# Nanobody mutations against Crocus vernus mannose-specific lectin 3

The target was the bulb-type lectin domain of mannose-specific lectin 3 from Crocus vernus.

Target sequence: RNVLFSSQVMYDNAQLATRDYSLVMRDDCNLVLTKGSKTNIVWESGTSGRGQHCFMRLGHSGELDITDDRLNTVFVSNTVGQEGDYVLILQINGQAVVYGPAVWST

Starting nanobody, numbered sequentially rather than by an antibody scheme: DVQLVESGGGLVQPGGSLRLSCVASGFTFSKYDMGWVRQAPGKGLEWVSEILTDGYTFYADSVKGRFAISRDNAKNTLYLQMNRLKPEDTAVYYCARGEYRRDRPKYAGQGTQVTVSS

Backbone model:
Amino acid sequence: RNVLFSSQVMYDNAQLATRDYSLVMRDDCNLVLTKGSKTNIVWESGTSGRGQHCFMRLGHSGELDITDDRLNTVFVSNTVGQEGDYVLILQINGQAVVYGPAVWST
Amino acid sequence: DVQLVESGGGLVQPGGSLRLSCVASGFTFSKYDMGWVRQAPGKGLEWVSEILTDGYTFYADSVKGRFAISRDNAKNTLYLQMNRLKPEDTAVYYCARGEYRRDRPKYAGQGTQVTVSS
């Protein structure tokens, strides 16, 4: 799976994956994008060790954040859009991108 | 309009229990993480607990083992069961919607006063 919808969270080494890319919310509180192997990090939030039982969430304002189990924010994307439905996609080119808000539906 | 209405506060002796409720309207309750924050007299806001849309829960260290957060999505209601209350738990308790800055909730109710005193 390569998609996370708003109102969904990632924790406990949950991952998005496509081709040989993986975006993992590691249990050491670091969000890590790898290519090819778990040791080839191509991007990271840089938050290893900054909290326990951290979770990453995509909000209905399009903001992506990482929060620890004391509810401290350890990472924010600092992106705020209109309230709506958003999606995080790990694309086949290895970019993780937040798209939204939804502008049409049945 | 997002509205959050807290109730269930009161005066209780140390060691007692209270159950707070928060009725939500103006949004699809089941789509949002929900939480409780509190403000003791003369202090800043302190996060107490949060419950995620999948039911996962978080607690501040000061309340772990004593407080239990829950939600009833059919009733648009958030709960906080507070047991073994201490004088340090005295505060105004606010229900908050989880998509906000951690130091300042974007949506919060008017609050309900909890006083723990002999």
């Amino acid at each position: 799976r390569n998609v996370l919808f708003s109102s969904q969270v990632m924790y406990d080494n949950a991952q998005l994956a496509t081709r040989d890319y993986s975006l993992v919310m590691r249990d050491d509180c670091n969000l890590v994008l790898t290519k090819g192997s778990k040791t080839n990090i191509v991007w990271e939030s840089g938050t290893s060790g900054r909290g326990q039982h951290c979770f990453m969430r995509l909000g209905h304002s399009g903001e992506l954040d990482i929060t620890d189990d004391r509810l401290n924010t350890v990472f924010v994307s600092n992106t705020v859009g209109q309230e709506g439905d958003y999606v995080l996609i790990l694309q086949i080119n290895g970019q993780a991108v937040v798209y939204g808000p939804a502008v049409w539906s049945t | 309009d997002v509205q959050l209405v807290e109730s269930g506060g009161g005066l209780v002796q140390p060691g007692g229990s209270l159950r707070l409720s928060c009725v939500a309207s103006g949004f699809t309750f089941s789509k949002y993480d929900m939480g409780w924050v509190r403000q003791a007299p003369g202090k800043g806001l302190e996060w107490v607990s949060e419950i995620l849309t999948d039911g996962y829960t978080f607690y501040a260290d000061s309340v772990k083992g004593r407080f239990a957060i829950s939600r009833d999505n059919a009733k648009n209601t958030l709960y906080l069961q507070m047991n073994r209350l201490k004088p340090e738990d005295t505060a105004v308790y606010y229900c908050a919607r989880g998509e906000y800055r951690r130091d300042r909730p974007k949506y919060a109710g008017q609050g309900t006063q909890v006083t723990v005193s002999s």

All structures and effects on binding were computed, not measured, and reflect how a prediction model judged the interface.

## Variant 1: Lys31→Thr + Tyr32→Gln + Leu52→Phe

Lys31→Thr + Tyr32→Gln + Leu52→Phe ranked worse than the starting design. Originally, binder Lys31 formed a salt bridge with target Asp85, Tyr32 lay against target His60 and hydrogen-bonded to Glu83, and Leu52 touched target Val9 and Phe55. The variant could not be placed reliably, and no single mutation could be blamed.

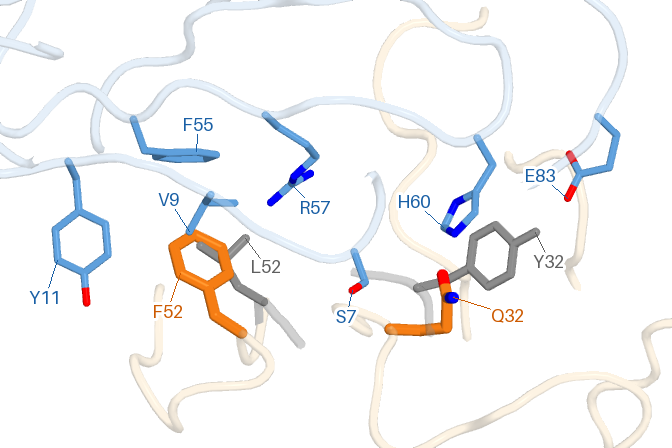
Leu52→Phe and Tyr32→Gln near target Val9, Phe55, His60 and Glu83, with old side chains gray, new ones orange and target residues blue. These views use one predicted model apiece and draw its polar contacts as dashes; the text goes by what most predictions agree on, which may be fewer bonds.

## Variant 2: Arg102→Tyr

Arg102→Tyr scored below the starting design. The arginine had touched and hydrogen-bonded to target Thr67, despite sitting near the like charge of target Arg57. With tyrosine the binding geometry was uncertain, leaving the cause open.

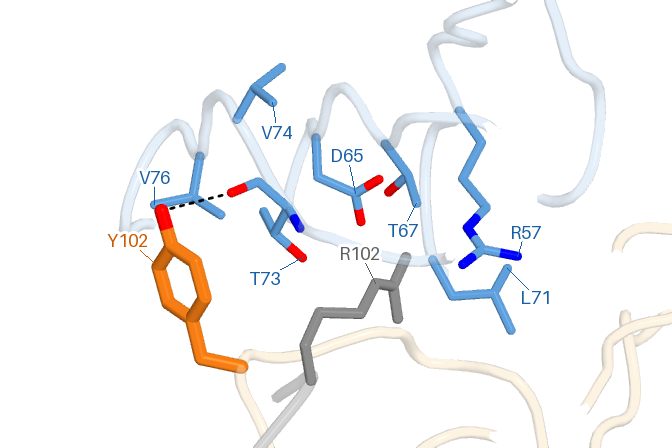
Arg102→Tyr near target Arg57, Asp65 and Thr67.

## Variant 3: Tyr56→Arg

Tyr56→Arg ranked slightly better and became the running best. Both side chains rested against target Tyr11, and binder Asp54 lost its hydrogen bond to that residue. Arginine's charged group can pair favorably with an aromatic ring, but the contacts did not clearly explain the small gain.

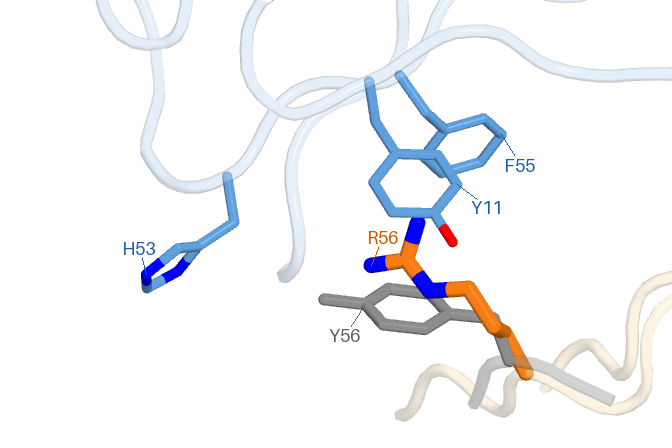
Tyr56→Arg near target Tyr11, His53 and Phe55.

## Variant 4: Leu52→Phe

With Leu52→Phe, the design scored below the running best. Leucine had contacted target Phe55, while the larger ring also reached Val9 and Leu71. Elsewhere, binder Tyr107 lost a hydrogen bond to target Glu83, and binder Arg101 approached the positive target Arg57. These rearrangements may have outweighed the added packing.

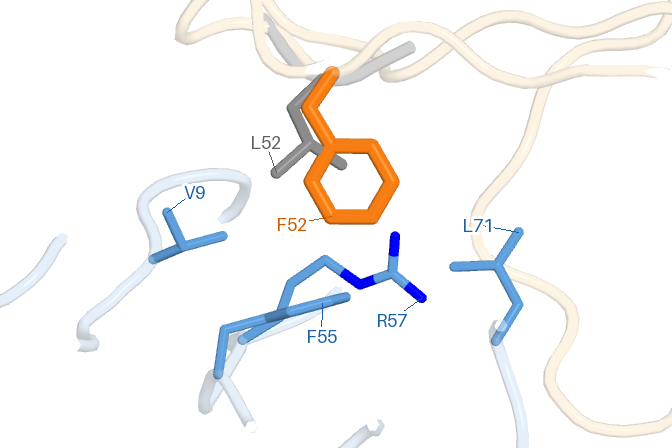
Leu52→Phe among target Val9, Phe55, Arg57 and Leu71.

## Variant 5: Asp33→Ser + Phe58→Asp + Arg102→Trp

Asp33→Ser + Phe58→Asp + Arg102→Trp ranked far worse and gave no dependable complex. It removed the salt bridges from binder Asp33 to target Arg57 and from binder Arg102 to target Asp65. It also put an acid where Phe58 had covered target Phe55, Asp69 and Leu71. Any of these could have contributed.

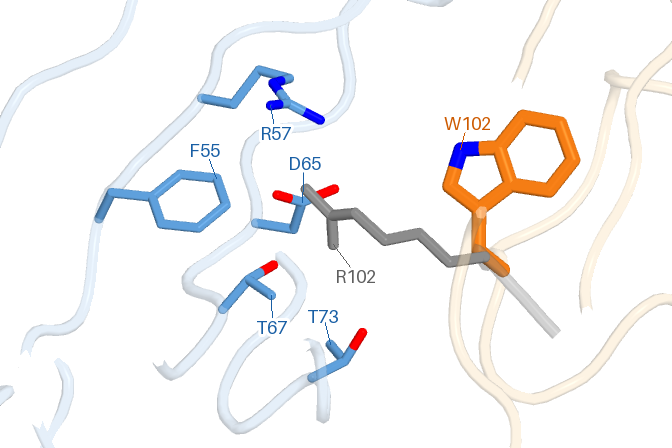
Arg102→Trp near target Arg57, Asp65 and Thr67.

## Variant 6: Arg56→Phe

Arg56→Phe scored about level with the running best, so arginine stayed. The ring only grazed target Tyr11, where arginine had packed. As the binder shifted, its Trp47 gained contact with target Arg70 and its Phe58 left target Leu71, changes that may have balanced out.

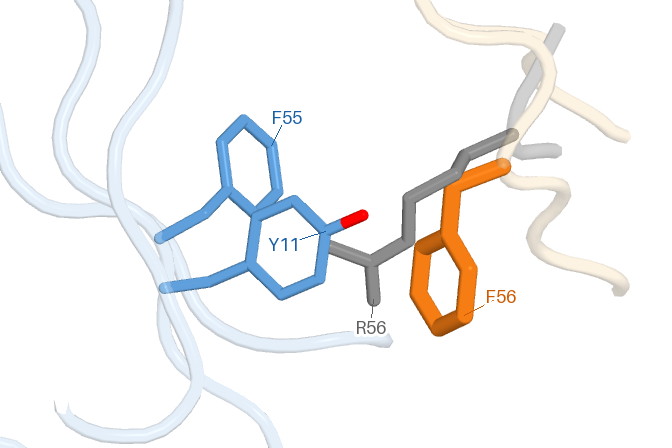
Arg56→Phe beside target Tyr11 and Phe55.

## Variant 7: Arg102→Tyr

Arg102→Tyr, now in the Arg56 background, ranked slightly worse. Arginine's salt bridge with target Asp65 and hydrogen bond to Thr67 gave way to packing against target Val76 and Asn78, with a hydrogen bond to the latter. Binder Lys31 also lost its salt bridge with target Asp85. The new contacts apparently fell just short of compensating.

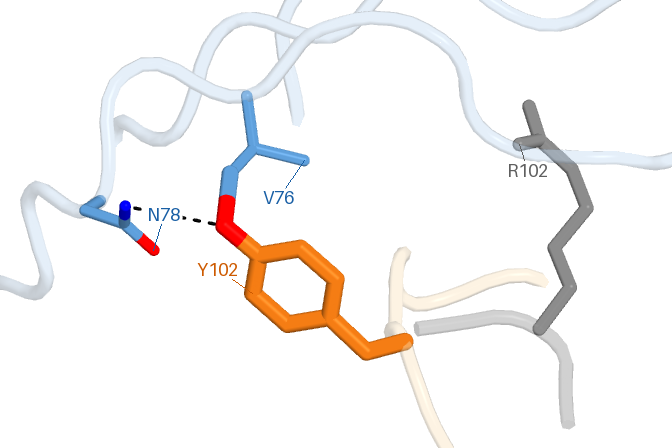
Arg102→Tyr near target Val76 and Asn78, with the old binder laid onto the new pose.

## Variant 8: Arg102→Pro

Arg102→Pro left the ranking about unchanged and was not kept. Proline gave up arginine's polar contacts and touched target Val76, while the backbone of binder Gly98 gained a hydrogen bond to target Arg57. Arg102 thus seemed dispensable, perhaps because repulsion from target Arg57 offset its favorable contacts.

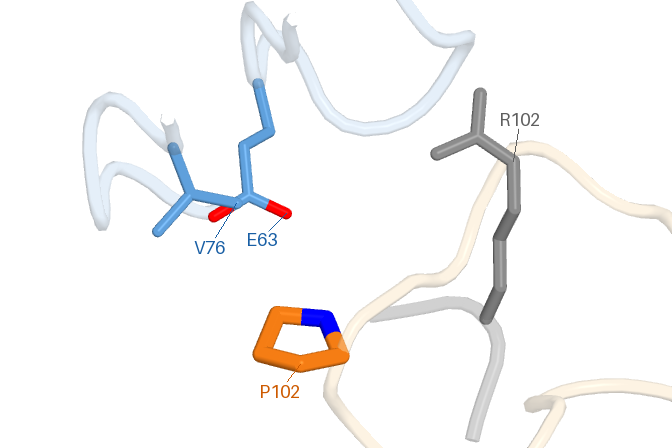
Arg102→Pro near target Glu63 and Val76, with the old binder laid onto the new pose.

## Variant 9: Leu52→Phe + Asp54→Glu + Asp103→Arg

Leu52→Phe + Asp54→Glu + Asp103→Arg roughly tied with the running best and was set aside. Phe52 reached beyond target Phe55 to Val9 and Arg57, and Glu54 met target Val9 more fully than aspartate had. Position 103 made no lasting contact either way. Binder Glu50 lost its salt bridge with target Arg57, possibly cancelling the extra packing.

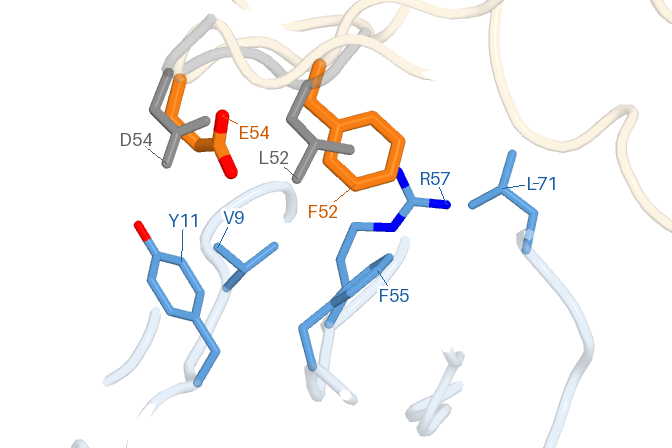
Leu52→Phe and Asp54→Glu near target Val9, Tyr11, Phe55 and Arg57.

## Variant 10: Arg102→Tyr + Asp103→Arg + Pro105→Arg

Arg102→Tyr + Asp103→Arg + Pro105→Arg scored far above the running best, and all three were carried forward. Within this third binding loop, Tyr102 hydrogen-bonded to target Glu83 in place of arginine's contacts with Asp65 and Thr67. Position 103, previously unengaged, now lay against target Leu71 and hydrogen-bonded to its backbone, despite the nearby target Arg57. Neither residue at 105 made steady contact.

Tyr102 alone had ranked slightly worse in this background, so the mutations may have repositioned the loop together. None could take sole credit.

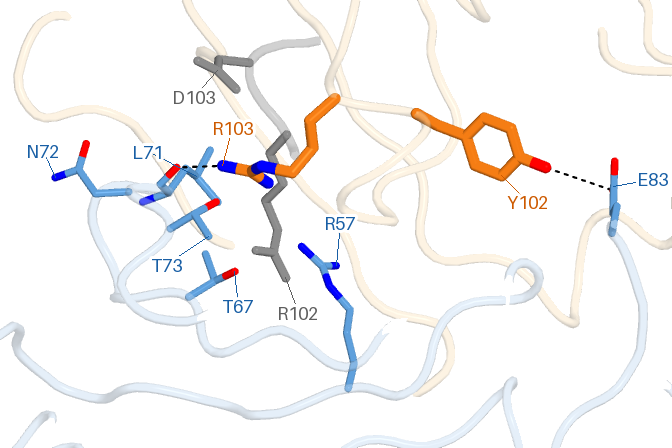
Arg102→Tyr and Asp103→Arg near target Arg57, Leu71 and Glu83, with the old binder laid onto the new pose.

## Variant 11: Glu99→Asn

Glu99→Asn ranked far worse than the new running best. Glutamate had nestled against target Gly59 and His60, hydrogen-bonding to both the backbone and side chain of the histidine. The variant had no trustworthy placement, suggesting that the shorter, neutral asparagine could not hold this target loop.

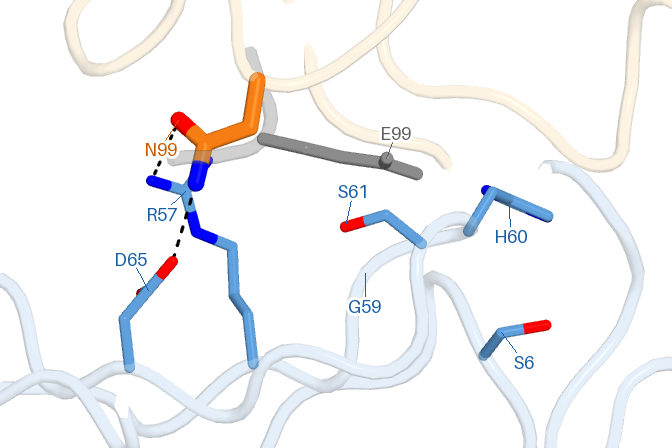
Glu99→Asn near target Gly59, His60 and Ser61.

## Variant 12: Arg101→Lys

The Arg101→Lys variant scored below the running best. Arginine had rested on target Val80, whereas lysine lay against target Thr67, close to the positive Arg57. Keeping the charge was not enough, so arginine's reach or flat end group may have mattered.

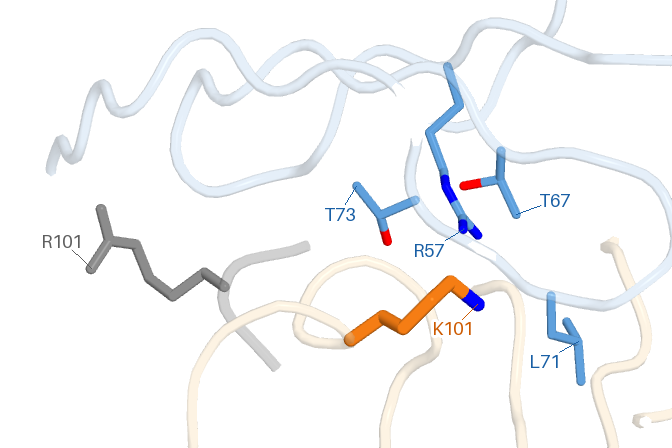
Arg101→Lys near target Arg57 and Thr67, with the old binder laid onto the new pose.

## Variant 13: Arg103→Asn

Arg103→Asn ranked worse. Asparagine made no persistent contact, losing both the packing and the backbone hydrogen bond at target Leu71. Those interactions were apparently worth more than relief from the like charge of target Arg57.

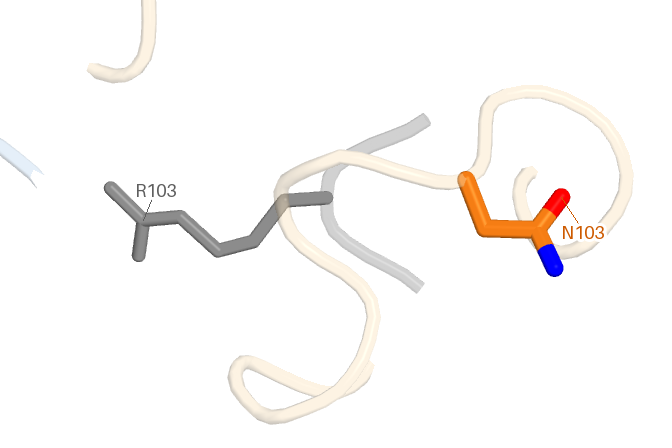
Arg103→Asn with the old binder laid onto the new pose and no target residue close enough to draw.

## Variant 14: Leu52→Val

Leu52→Val scored far below the running best. Leucine had spanned the hydrophobic target residues Val9 and Phe55, and with valine no convincing complex emerged. Valine was probably too short for this patch. Since phenylalanine had not helped either, the site appeared selective for size and shape.

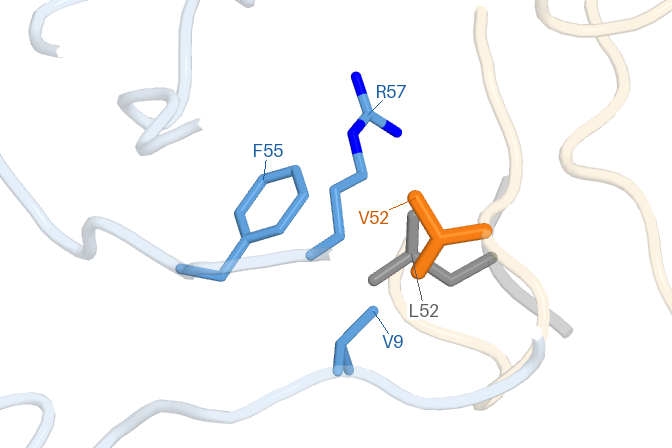
Leu52→Val near target Val9, Phe55 and Arg57.

## Variant 15: Phe58→Gly

With Phe58→Gly, the design ranked far worse. The ring had covered target Phe55, Asp69 and Leu71, and without it the binder found no reliable position. Lost nonpolar contact was a likely cause, although glycine could also have loosened the binder's backbone.

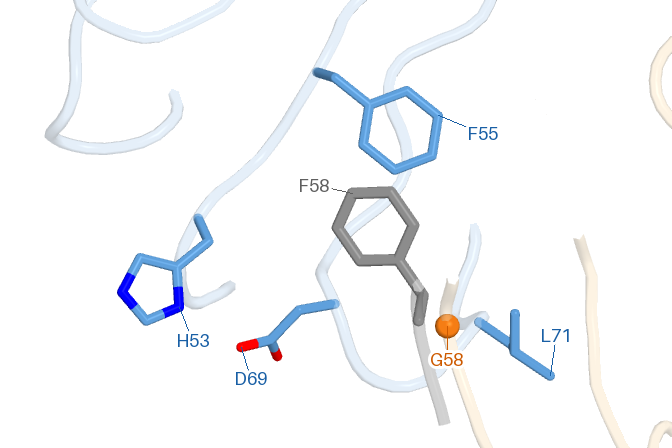
Phe58→Gly near target Phe55, Asp69 and Leu71.

## Variant 16: Lys31→Asn + Asp54→Glu + Phe58→Met

Lys31→Asn + Asp54→Glu + Phe58→Met scored far below the running best. Asn31 met target Ser7 more closely than lysine had, and position 54 still only brushed the surface. Met58 retained target Phe55 and Asp69 but missed Leu71, while binder Glu99 lost part of its hold on target Gly59 and His60. Both losses affected sensitive positions, but the mutations' effects could not be separated.

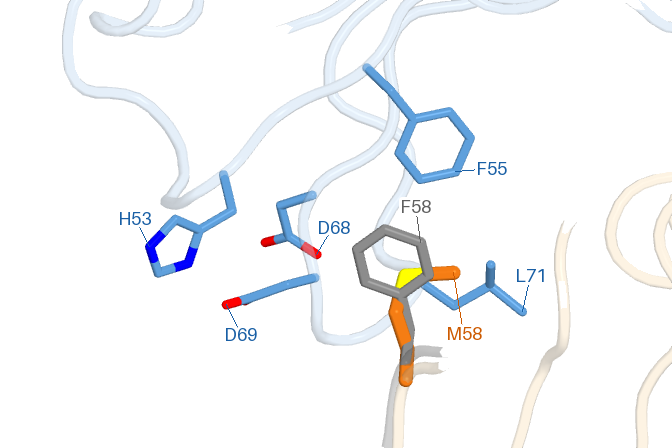
Phe58→Met near target Phe55, Asp69 and Leu71.

## Variant 17: Tyr32→Trp

Tyr32→Trp ranked better and became the running best. Tyrosine had leaned on target His60 and hydrogen-bonded to Glu83, whereas tryptophan packed against both. The broader ring's coverage seemed to outweigh the lost hydrogen bond.

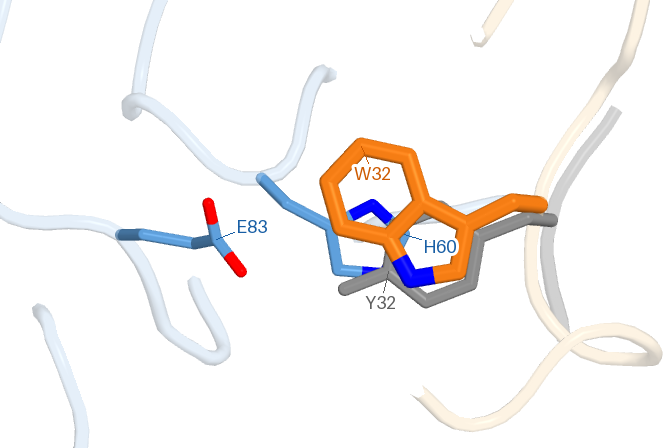
Tyr32→Trp beside target His60 and Glu83.

## Variant 18: Trp32→Gly

Trp32→Gly ranked far worse. It removed the ring lying across target His60 and Glu83, and the binder's placement became uncertain. This supported the inference that a large aromatic surface suited the position.

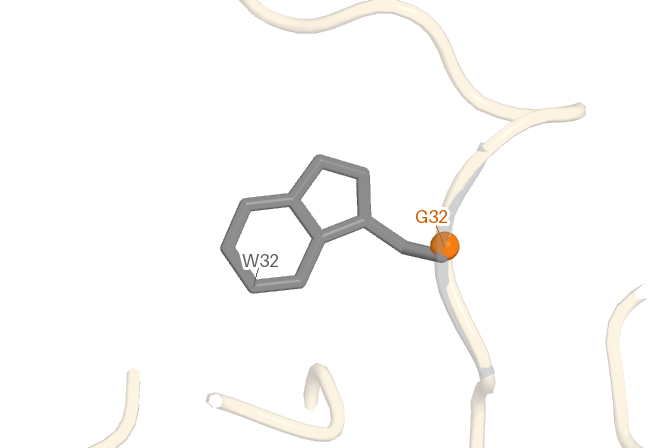
Trp32→Gly with the old binder laid onto the new pose and no target residue close enough to draw.

## Variant 19: Phe58→Ala + Gly98→Trp + Tyr100→Leu

Phe58→Ala + Gly98→Trp + Tyr100→Leu scored far below the running best. The binder docked differently, with Ala58 off the patch around target Leu71. Trp98 pressed on target Phe55 and Arg57, replacing glycine's backbone hydrogen bond to Arg57. Leu100 only skimmed the surface, whereas Tyr100 had covered target Asp65, Thr73 and Val76. Lost rings and added bulk could each have displaced the binder.

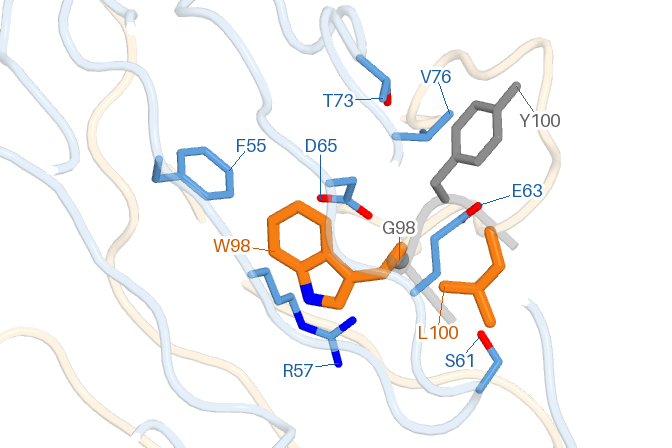
Tyr100→Leu and Gly98→Trp near target Phe55, Arg57, Asp65 and Val76.

## The best design and what the target favored

Variant 17 was best overall and ranked far better than the start. It carried Tyr32→Trp + Tyr56→Arg + Arg102→Tyr + Asp103→Arg + Pro105→Arg, and its interface was predicted with confidence.

Final sequence: DVQLVESGGGLVQPGGSLRLSCVASGFTFSKWDMGWVRQAPGKGLEWVSEILTDGRTFYADSVKGRFAISRDNAKNTLYLQMNRLKPEDTAVYYCARGEYRYRRRKYAGQGTQVTVSS

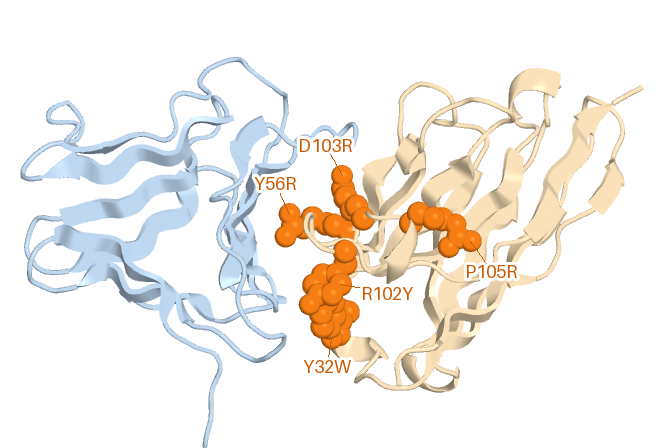
The final complex, with the target pale blue, the binder pale orange and side chains that differ from the start as orange spheres.

The predictions favored well-fitted hydrophobic side chains around target Phe55: leucine at binder position 52, and phenylalanine at 58, extending to target Leu71. At target His60, they favored a broad aromatic ring at binder position 32 and a hydrogen-bonding glutamate at 99.

Complementary charges surrounded these contacts. Binder Asp33 and Glu50 paired with target Arg57, binder Asp61 with target Arg70, and binder Arg97 with target Glu83, though none was mutated alone. In the third binding loop, arginine was preferred at 101, which ended up paired with target Glu63, and at 103, which reached the backbone of target Leu71. Binder Gly98 and Tyr100 supplied backbone hydrogen bonds, and Tyr102 was favored only alongside the other loop mutations. Position 56 was comparatively tolerant.

The predictions argued against stripping the rings from binder positions 32 and 58, making Leu52 smaller or bulkier, and shortening Glu99, Arg101 or Arg103. Neither extra contacts nor the removal of a like-charge pairing ensured a better ranking.